Biochemist: The site on this MarR family transcriptional regulator from Actinomycetota mixes leucines, methionines and a phenylalanine with charged side chains. How can a small helical protein cover the oily parts without stranding those charges?

The target sequence is MSESPPVEAVVHVAQFRAALRRFMRTSEQIARASGLTPQRYLLLLMIKGAADGSERSTVTELSERLQLAQSTVTELVRRAEEVGLVEREQSTEDGRVALLGLTTEGERRLAKSFTRLEPERAALREMLEHLDAETATA

The starting 69-residue minibinder is QSERAKEIMRELADMAERGGSVSPDSFENAVEDALEELLEMYRNGEISKEEFLELLEIIFFLIPLYRNQ

Predicted complex (target, then binder):
Amino acid sequence: MSESPPVEAVVHVAQFRAALRRFMRTSEQIARASGLTPQRYLLLLMIKGAADGSERSTVTELSERLQLAQSTVTELVRRAEEVGLVEREQSTEDGRVALLGLTTEGERRLAKSFTRLEPERAALREMLEHLDAETATA
Amino acid sequence: QSERAKEIMRELADMAERGGSVSPDSFENAVEDALEELLEMYRNGEISKEEFLELLEIIFFLIPLYRNQ
């Protein structure tokens, strides 16, 4: 039984890891140039991209998806509200639950950042597809 | 939905939330370890492509969260 993986598999994983590092660096730069810190970018993205399509989220739902303490999410939301990117509304089904949504300015900044990041997302998806193809031929 | 993937992410998020009490080298190593394990889980079919890509986005957010704590 070999304890060393094939060289080709190692090369492909390394290429994917290099693509990930490039994606990280470039994405941070693009988000900041578009008026969003990386934290605000992800917060807005997760609210807009709520799994149910509502474009609304609770702090509890965000805490679960981001794997962050609810106090951390609450602080991130508070900061985003202070700069006019996120707003709250009361849930019609449970008046104790606040629903988070994007403001017009939040929508504008997210759309700008998201669009500028599309080439980087496409490059990362392509690299992942190369790994999938390598796995299928192994 | 993988219980192991959630555990990996929670541990990494906890380090990011602690910020300066975790050395930059320790945090960077944890990020690299998480990326490696999540990639293997994807390749083994334990998480879907969509789950893997979402987890990557979250990791990329955790890096600046760590720096700002």

Structural biologist: Every structure and binding effect here is computed, and however reasonable they look, none is measured. Each candidate is built on and compared with the incumbent, the best design so far.

Biochemist: What does L62Q do, in the binder's third helix?

Structural biologist: The predicted effect is negative, so the starting design stays. The leucine only grazes target L68, and glutamine grazes L66 and L68 without finding a hydrogen bond. Binder R10 also loses its hydrogen bond to target Q67.

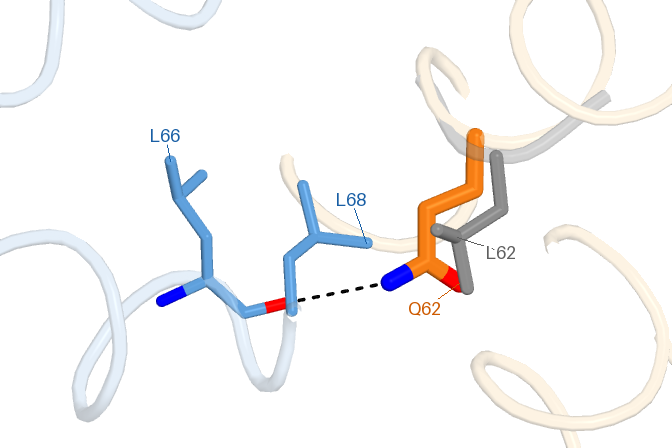
L62Q beside target L66 and L68, with the old side chain gray, the new one orange and target residues blue. These views use one predicted model apiece and draw its polar contacts as dashes; the text follows the consensus of the predictions, so the two can differ.

Biochemist: What about Y42W+F52I+E54Q?

Structural biologist: It is a poorer predicted binder and is dropped. In the incumbent, Y42 hydrogen-bonds to target D132, F52 lies against target F16 and L128, and E54 pairs with target R65. The candidate cannot be placed reliably, so its contacts are unknown.

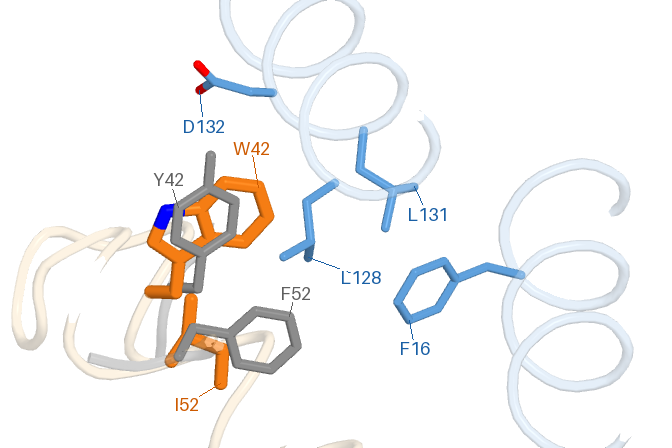
Y42W and F52I with target F16, L128, L131 and D132.

Biochemist: And E32T+E36P+E54D?

Structural biologist: By the model, it is less likely to bind, and the incumbent stands. Its position on the target is uncertain too. Threonine cannot keep E32's salt bridges to target R17 and R21, and proline may disrupt the second helix, but neither explanation is tested separately.

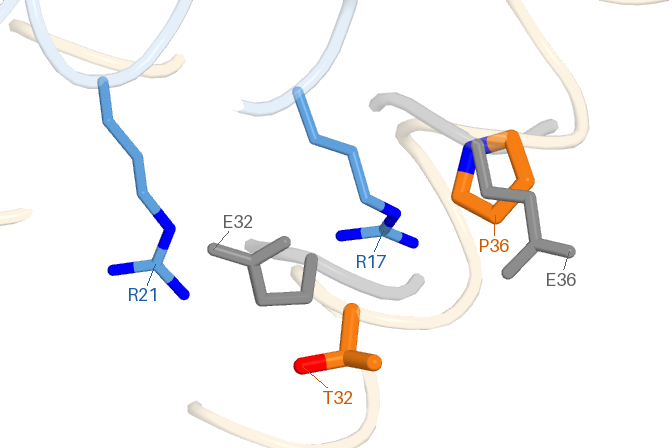
E32T and E36P near target R17 and R21.

Biochemist: How does L35Q+L39E+L65S fare?

Structural biologist: The predicted effect is negative, with no trustworthy arrangement of the complex, so it is set aside. L39 covers target F16 and L131, while L35 and L65 only brush the target. Making all three polar may cost nonpolar packing at the interface or within the binder.

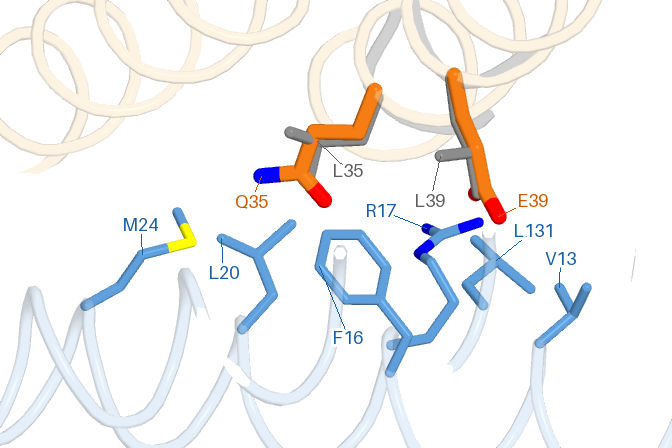
L39E and L35Q among target V13, F16, R17, L20, M24 and L131.

Biochemist: What comes of L39K+R43M+E54L?

Structural biologist: Predicted binding is about the same, and nothing is kept. Lysine still covers target F16 and L131, presumably with its hydrocarbon stem. M43 trades a salt bridge with target E134 for packing on L131 and T135, and L54 trades one with target R65 for contact with M46. Gains and losses may cancel.

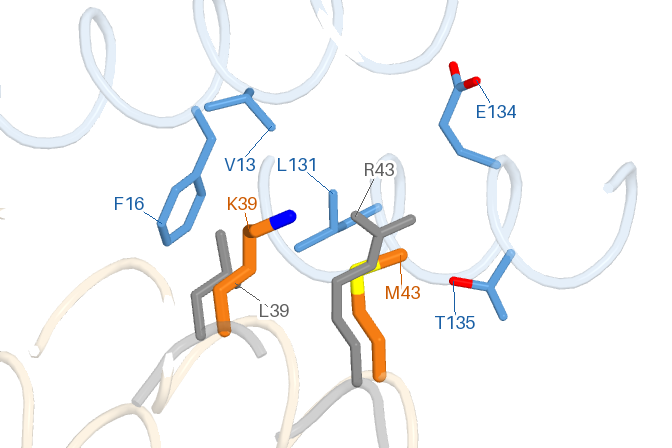
L39K and R43M with target V13, F16, L131, E134 and T135.

Biochemist: And L39I+R43M+I58V?

Structural biologist: This is a better predicted binder and becomes the incumbent. I39 keeps target F16 and shifts from L131 to R17. M43 gives up arginine's polar bonds to lie against target V13, L131, E134 and T135, while V58 still meets target L66. Binder F61 also reaches target L43 and M46. Broader nonpolar packing may outweigh the lost bonds, though no single replacement can take the credit.

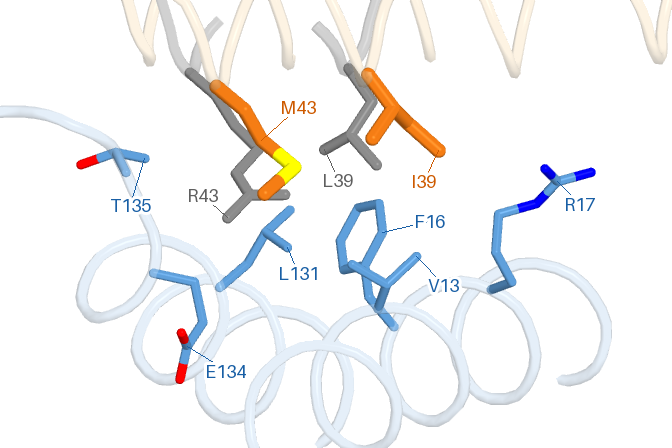
R43M and L39I with target V13, F16, R17, L131, E134 and T135.

Biochemist: What happens with L35I+Y42F+L62Q?

Structural biologist: The predicted effect is positive, and all three carry forward. I35 keeps contact with target L20. F42 loses the hydroxyl that bonded to target D132 but adds L131 to its packing. Q62 moves from touching target L68 to hydrogen-bonding with the backbone of L66. That bond is absent when L62Q is made alone in the starting design, so its value may depend on context.

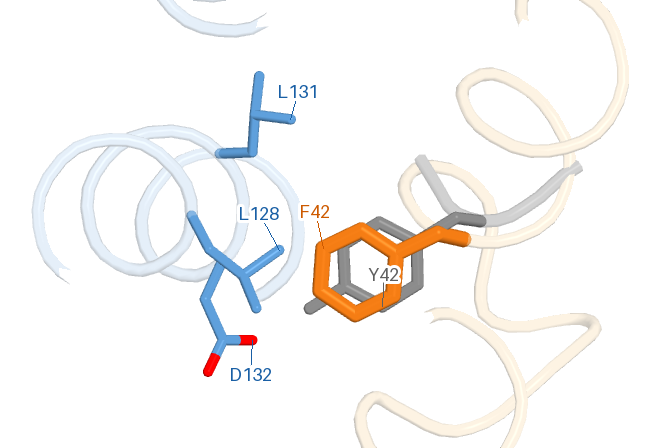
Y42F beside target L128, L131 and D132.

Biochemist: What does L53V do by itself?

Structural biologist: It makes a far poorer predicted binder, so leucine stays. Valine leaves target L128 for R121, while binder I39 loses target V13 and R17, and binder F42 loses target L131. Leucine's extra reach seems to help seat this whole region.

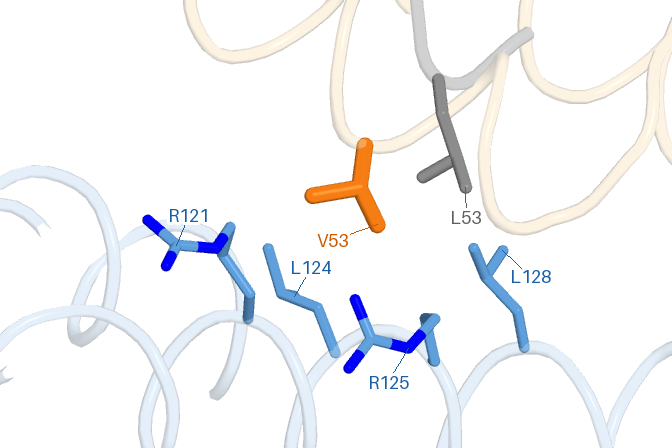
L53V near target R121, L124, R125 and L128.

Biochemist: And I39E+F42Y+L65H?

Structural biologist: That candidate is much less likely to bind, by the model, and is discarded. Y42 regains the hydrogen bond to target D132 but loses L131. E39 keeps target F16 while losing V13 and R17, and H65 loses target T72 and a backbone hydrogen bond with Q39. A short, charged side chain probably suits the surface around F16 badly, although all three changes may contribute.

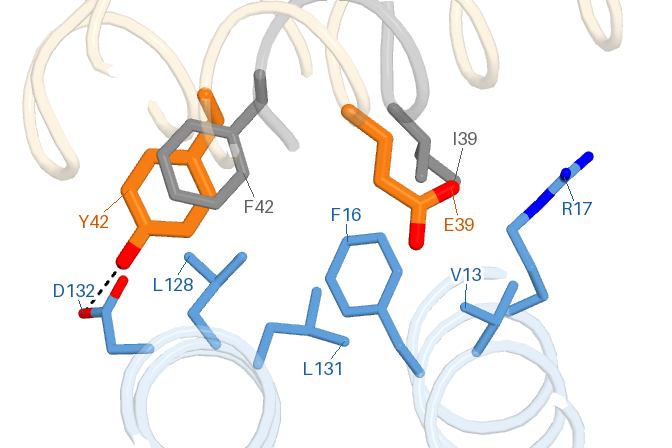
F42Y and I39E with target V13, F16, R17, L128, L131 and D132.

Biochemist: How about F60H?

Structural biologist: By the model, it is more likely to bind, and it takes over as incumbent. Histidine keeps target F23 and M24 and exchanges L20 for L42. A smaller, more polar ring may suit a spot near target S27 and E28, but the contacts alone do not settle why.

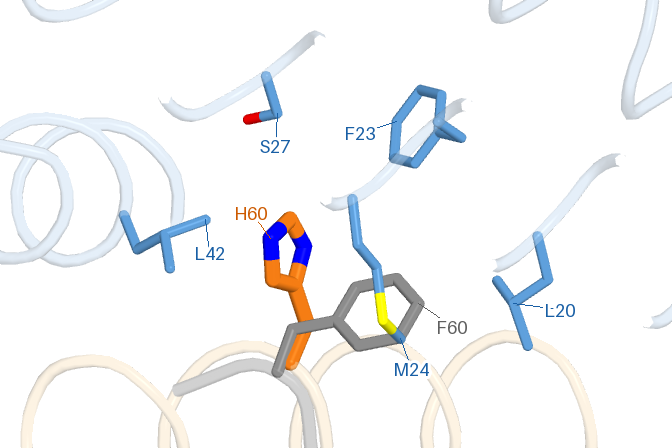
F60H among target L20, F23, M24, S27 and L42.

Biochemist: What is the result of K49R+F61Y+I63T?

Structural biologist: The predicted effect is strongly negative, so the incumbent remains. R49 keeps the salt bridge to target D132, and T63 loses an already faint contact. The striking change is at 61. Phenylalanine sits in a pocket including target L43, M46, L66, L68 and L76, whereas tyrosine lies against P38, Y41 and L42. The pocket may not accommodate a hydroxyl, though F61Y is not tested alone.

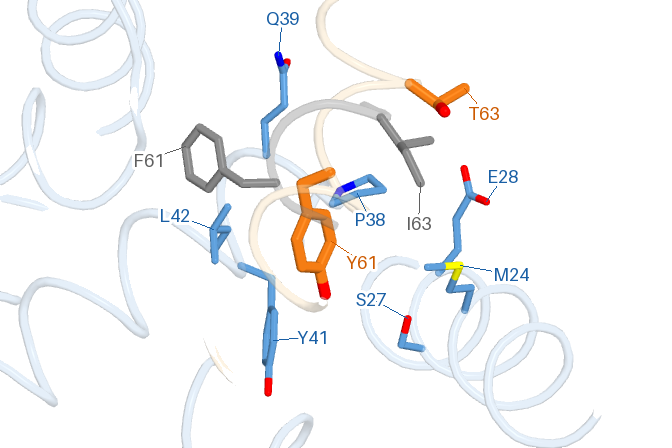
F61Y and I63T with target M24, S27, E28, P38, Q39, Y41 and L42.

Biochemist: And E36D?

Structural biologist: The predicted effect is neutral, and it is not adopted. Glutamate hardly reaches target R17, whereas aspartate forms a salt bridge with it. Binder E32 meanwhile loses its backbone hydrogen bond with that arginine, perhaps offsetting the gain.

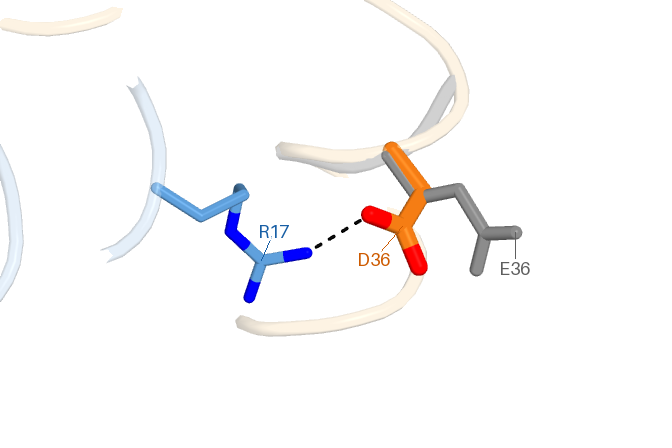
E36D beside target R17.

Biochemist: What does F52V do?

Structural biologist: The candidate is a much poorer predicted binder and is passed over. Phenylalanine spans target F16 and L128, but valine reaches only L128, and binder I39 loses target V13. In this background, removing the ring appears to loosen the packing.

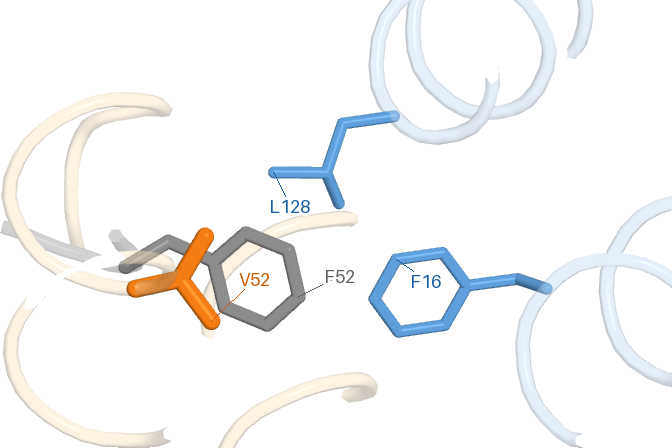
F52V with target F16 and L128.

Biochemist: And A13G+F52V+P64V?

Structural biologist: Here the predicted effect is positive, making this the incumbent. V52 still misses target F16, G13 has less contact with target Q67 than alanine, and V64 meets target P38, Q39 and L42 just as proline does. Binder K49 switches its salt bridge from target D132 to E129. Since F52V alone is harmful, one or both companions must compensate. Removing proline may relax the third helix, but the contacts offer no clear explanation.

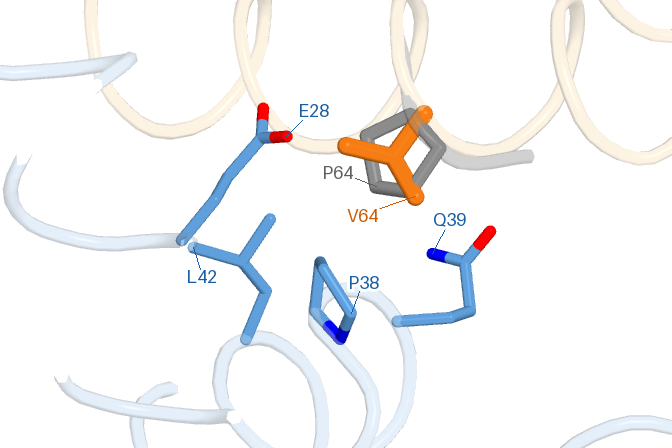
P64V near target E28, P38, Q39 and L42.

Biochemist: What about K6R+E32A+I39M?

Structural biologist: It is about as likely to bind, by the model, so nothing changes. R6 preserves the salt bridge to target E64. M39 keeps target F16, exchanging V13 and R17 for L128. A32 gives up the salt bridges to target R17 and R21, suggesting that they are dispensable here or that the other replacements make up for them.

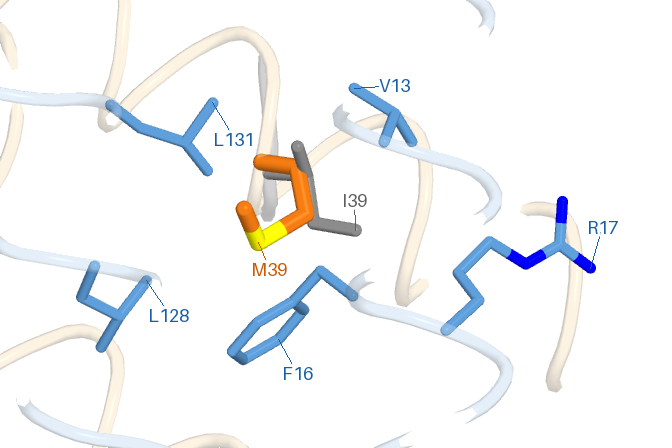
I39M among target V13, F16, R17, L128 and L131.

Biochemist: How does I63V compare?

Structural biologist: It is neither a better nor a poorer predicted binder, and isoleucine stays. The shorter valine loses steady contact with target M24, which suggests that this contact contributes little.

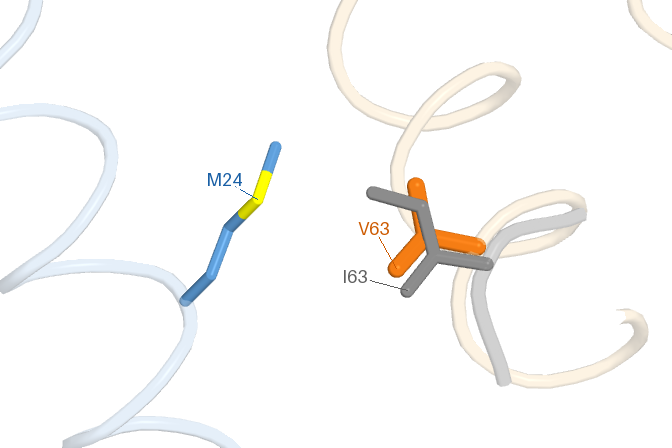
I63V beside target M24.

Biochemist: And M9L+R10K+E36D?

Structural biologist: Predicted binding is essentially unchanged, and the incumbent holds. L9 rests on target Q67 as methionine does, and K10, like arginine, only skims it. D36 again pairs with target R17 without evident benefit.

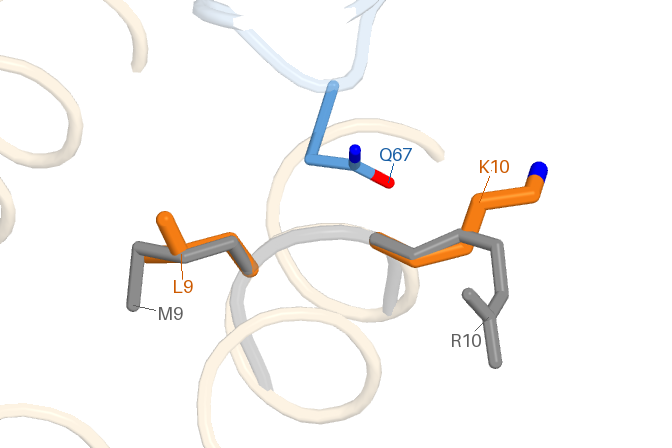
M9L and R10K near target Q67.

Biochemist: Which design is best overall?

Structural biologist: The one that adds A13G+F52V+P64V, while carrying L39I+R43M+I58V, L35I+Y42F+L62Q and F60H. It is a far better predicted binder than the start, with a confidently modelled interface.

Its sequence is QSERAKEIMRELGDMAERGGSVSPDSFENAVEDAIEELIEMFMNGEISKEEVLELLEVIHFQIVLYRNQ

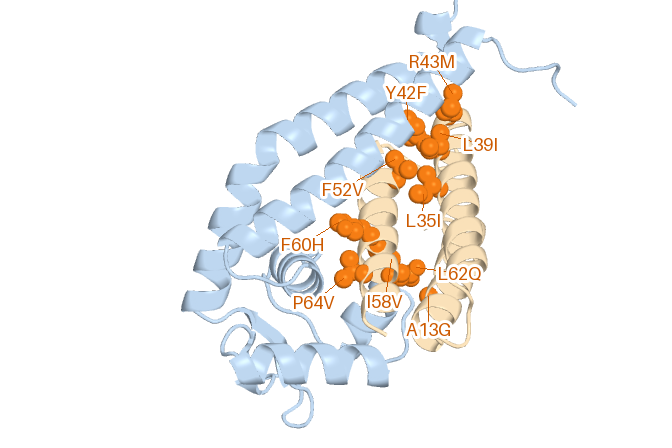
The final complex, with the target pale blue, the binder pale orange and side chains that differ from the start as orange spheres.

Biochemist: So what does this target want from a binder?

Structural biologist: The predictions favor nonpolar packing in two regions. In one, binder F61 fills the pocket of target L42, L43, L66, L68 and L76, flanked by V58, V64 and L65. In the other, binder I39, F42, M43 and L53 cover target V13, F16, L128 and L131. Position 53 favors leucine's reach, while 39 accepts several side chains with a substantial hydrocarbon portion.

Polar groups fit around those patches. In the final model, binder H60 hydrogen-bonds to target E28, Q62 to the backbone of target L66, and E17 to target A69 and T72. Individual salt bridges appear less decisive, and adding one at 36 brings no predicted gain.

The predictions argue against valine at 53 and, less firmly because they come with other replacements, glutamate at 39 and tyrosine at 61. They favor valine at 52 and glutamine at 62 only in combination, so neither should be transferred without its accompanying replacements.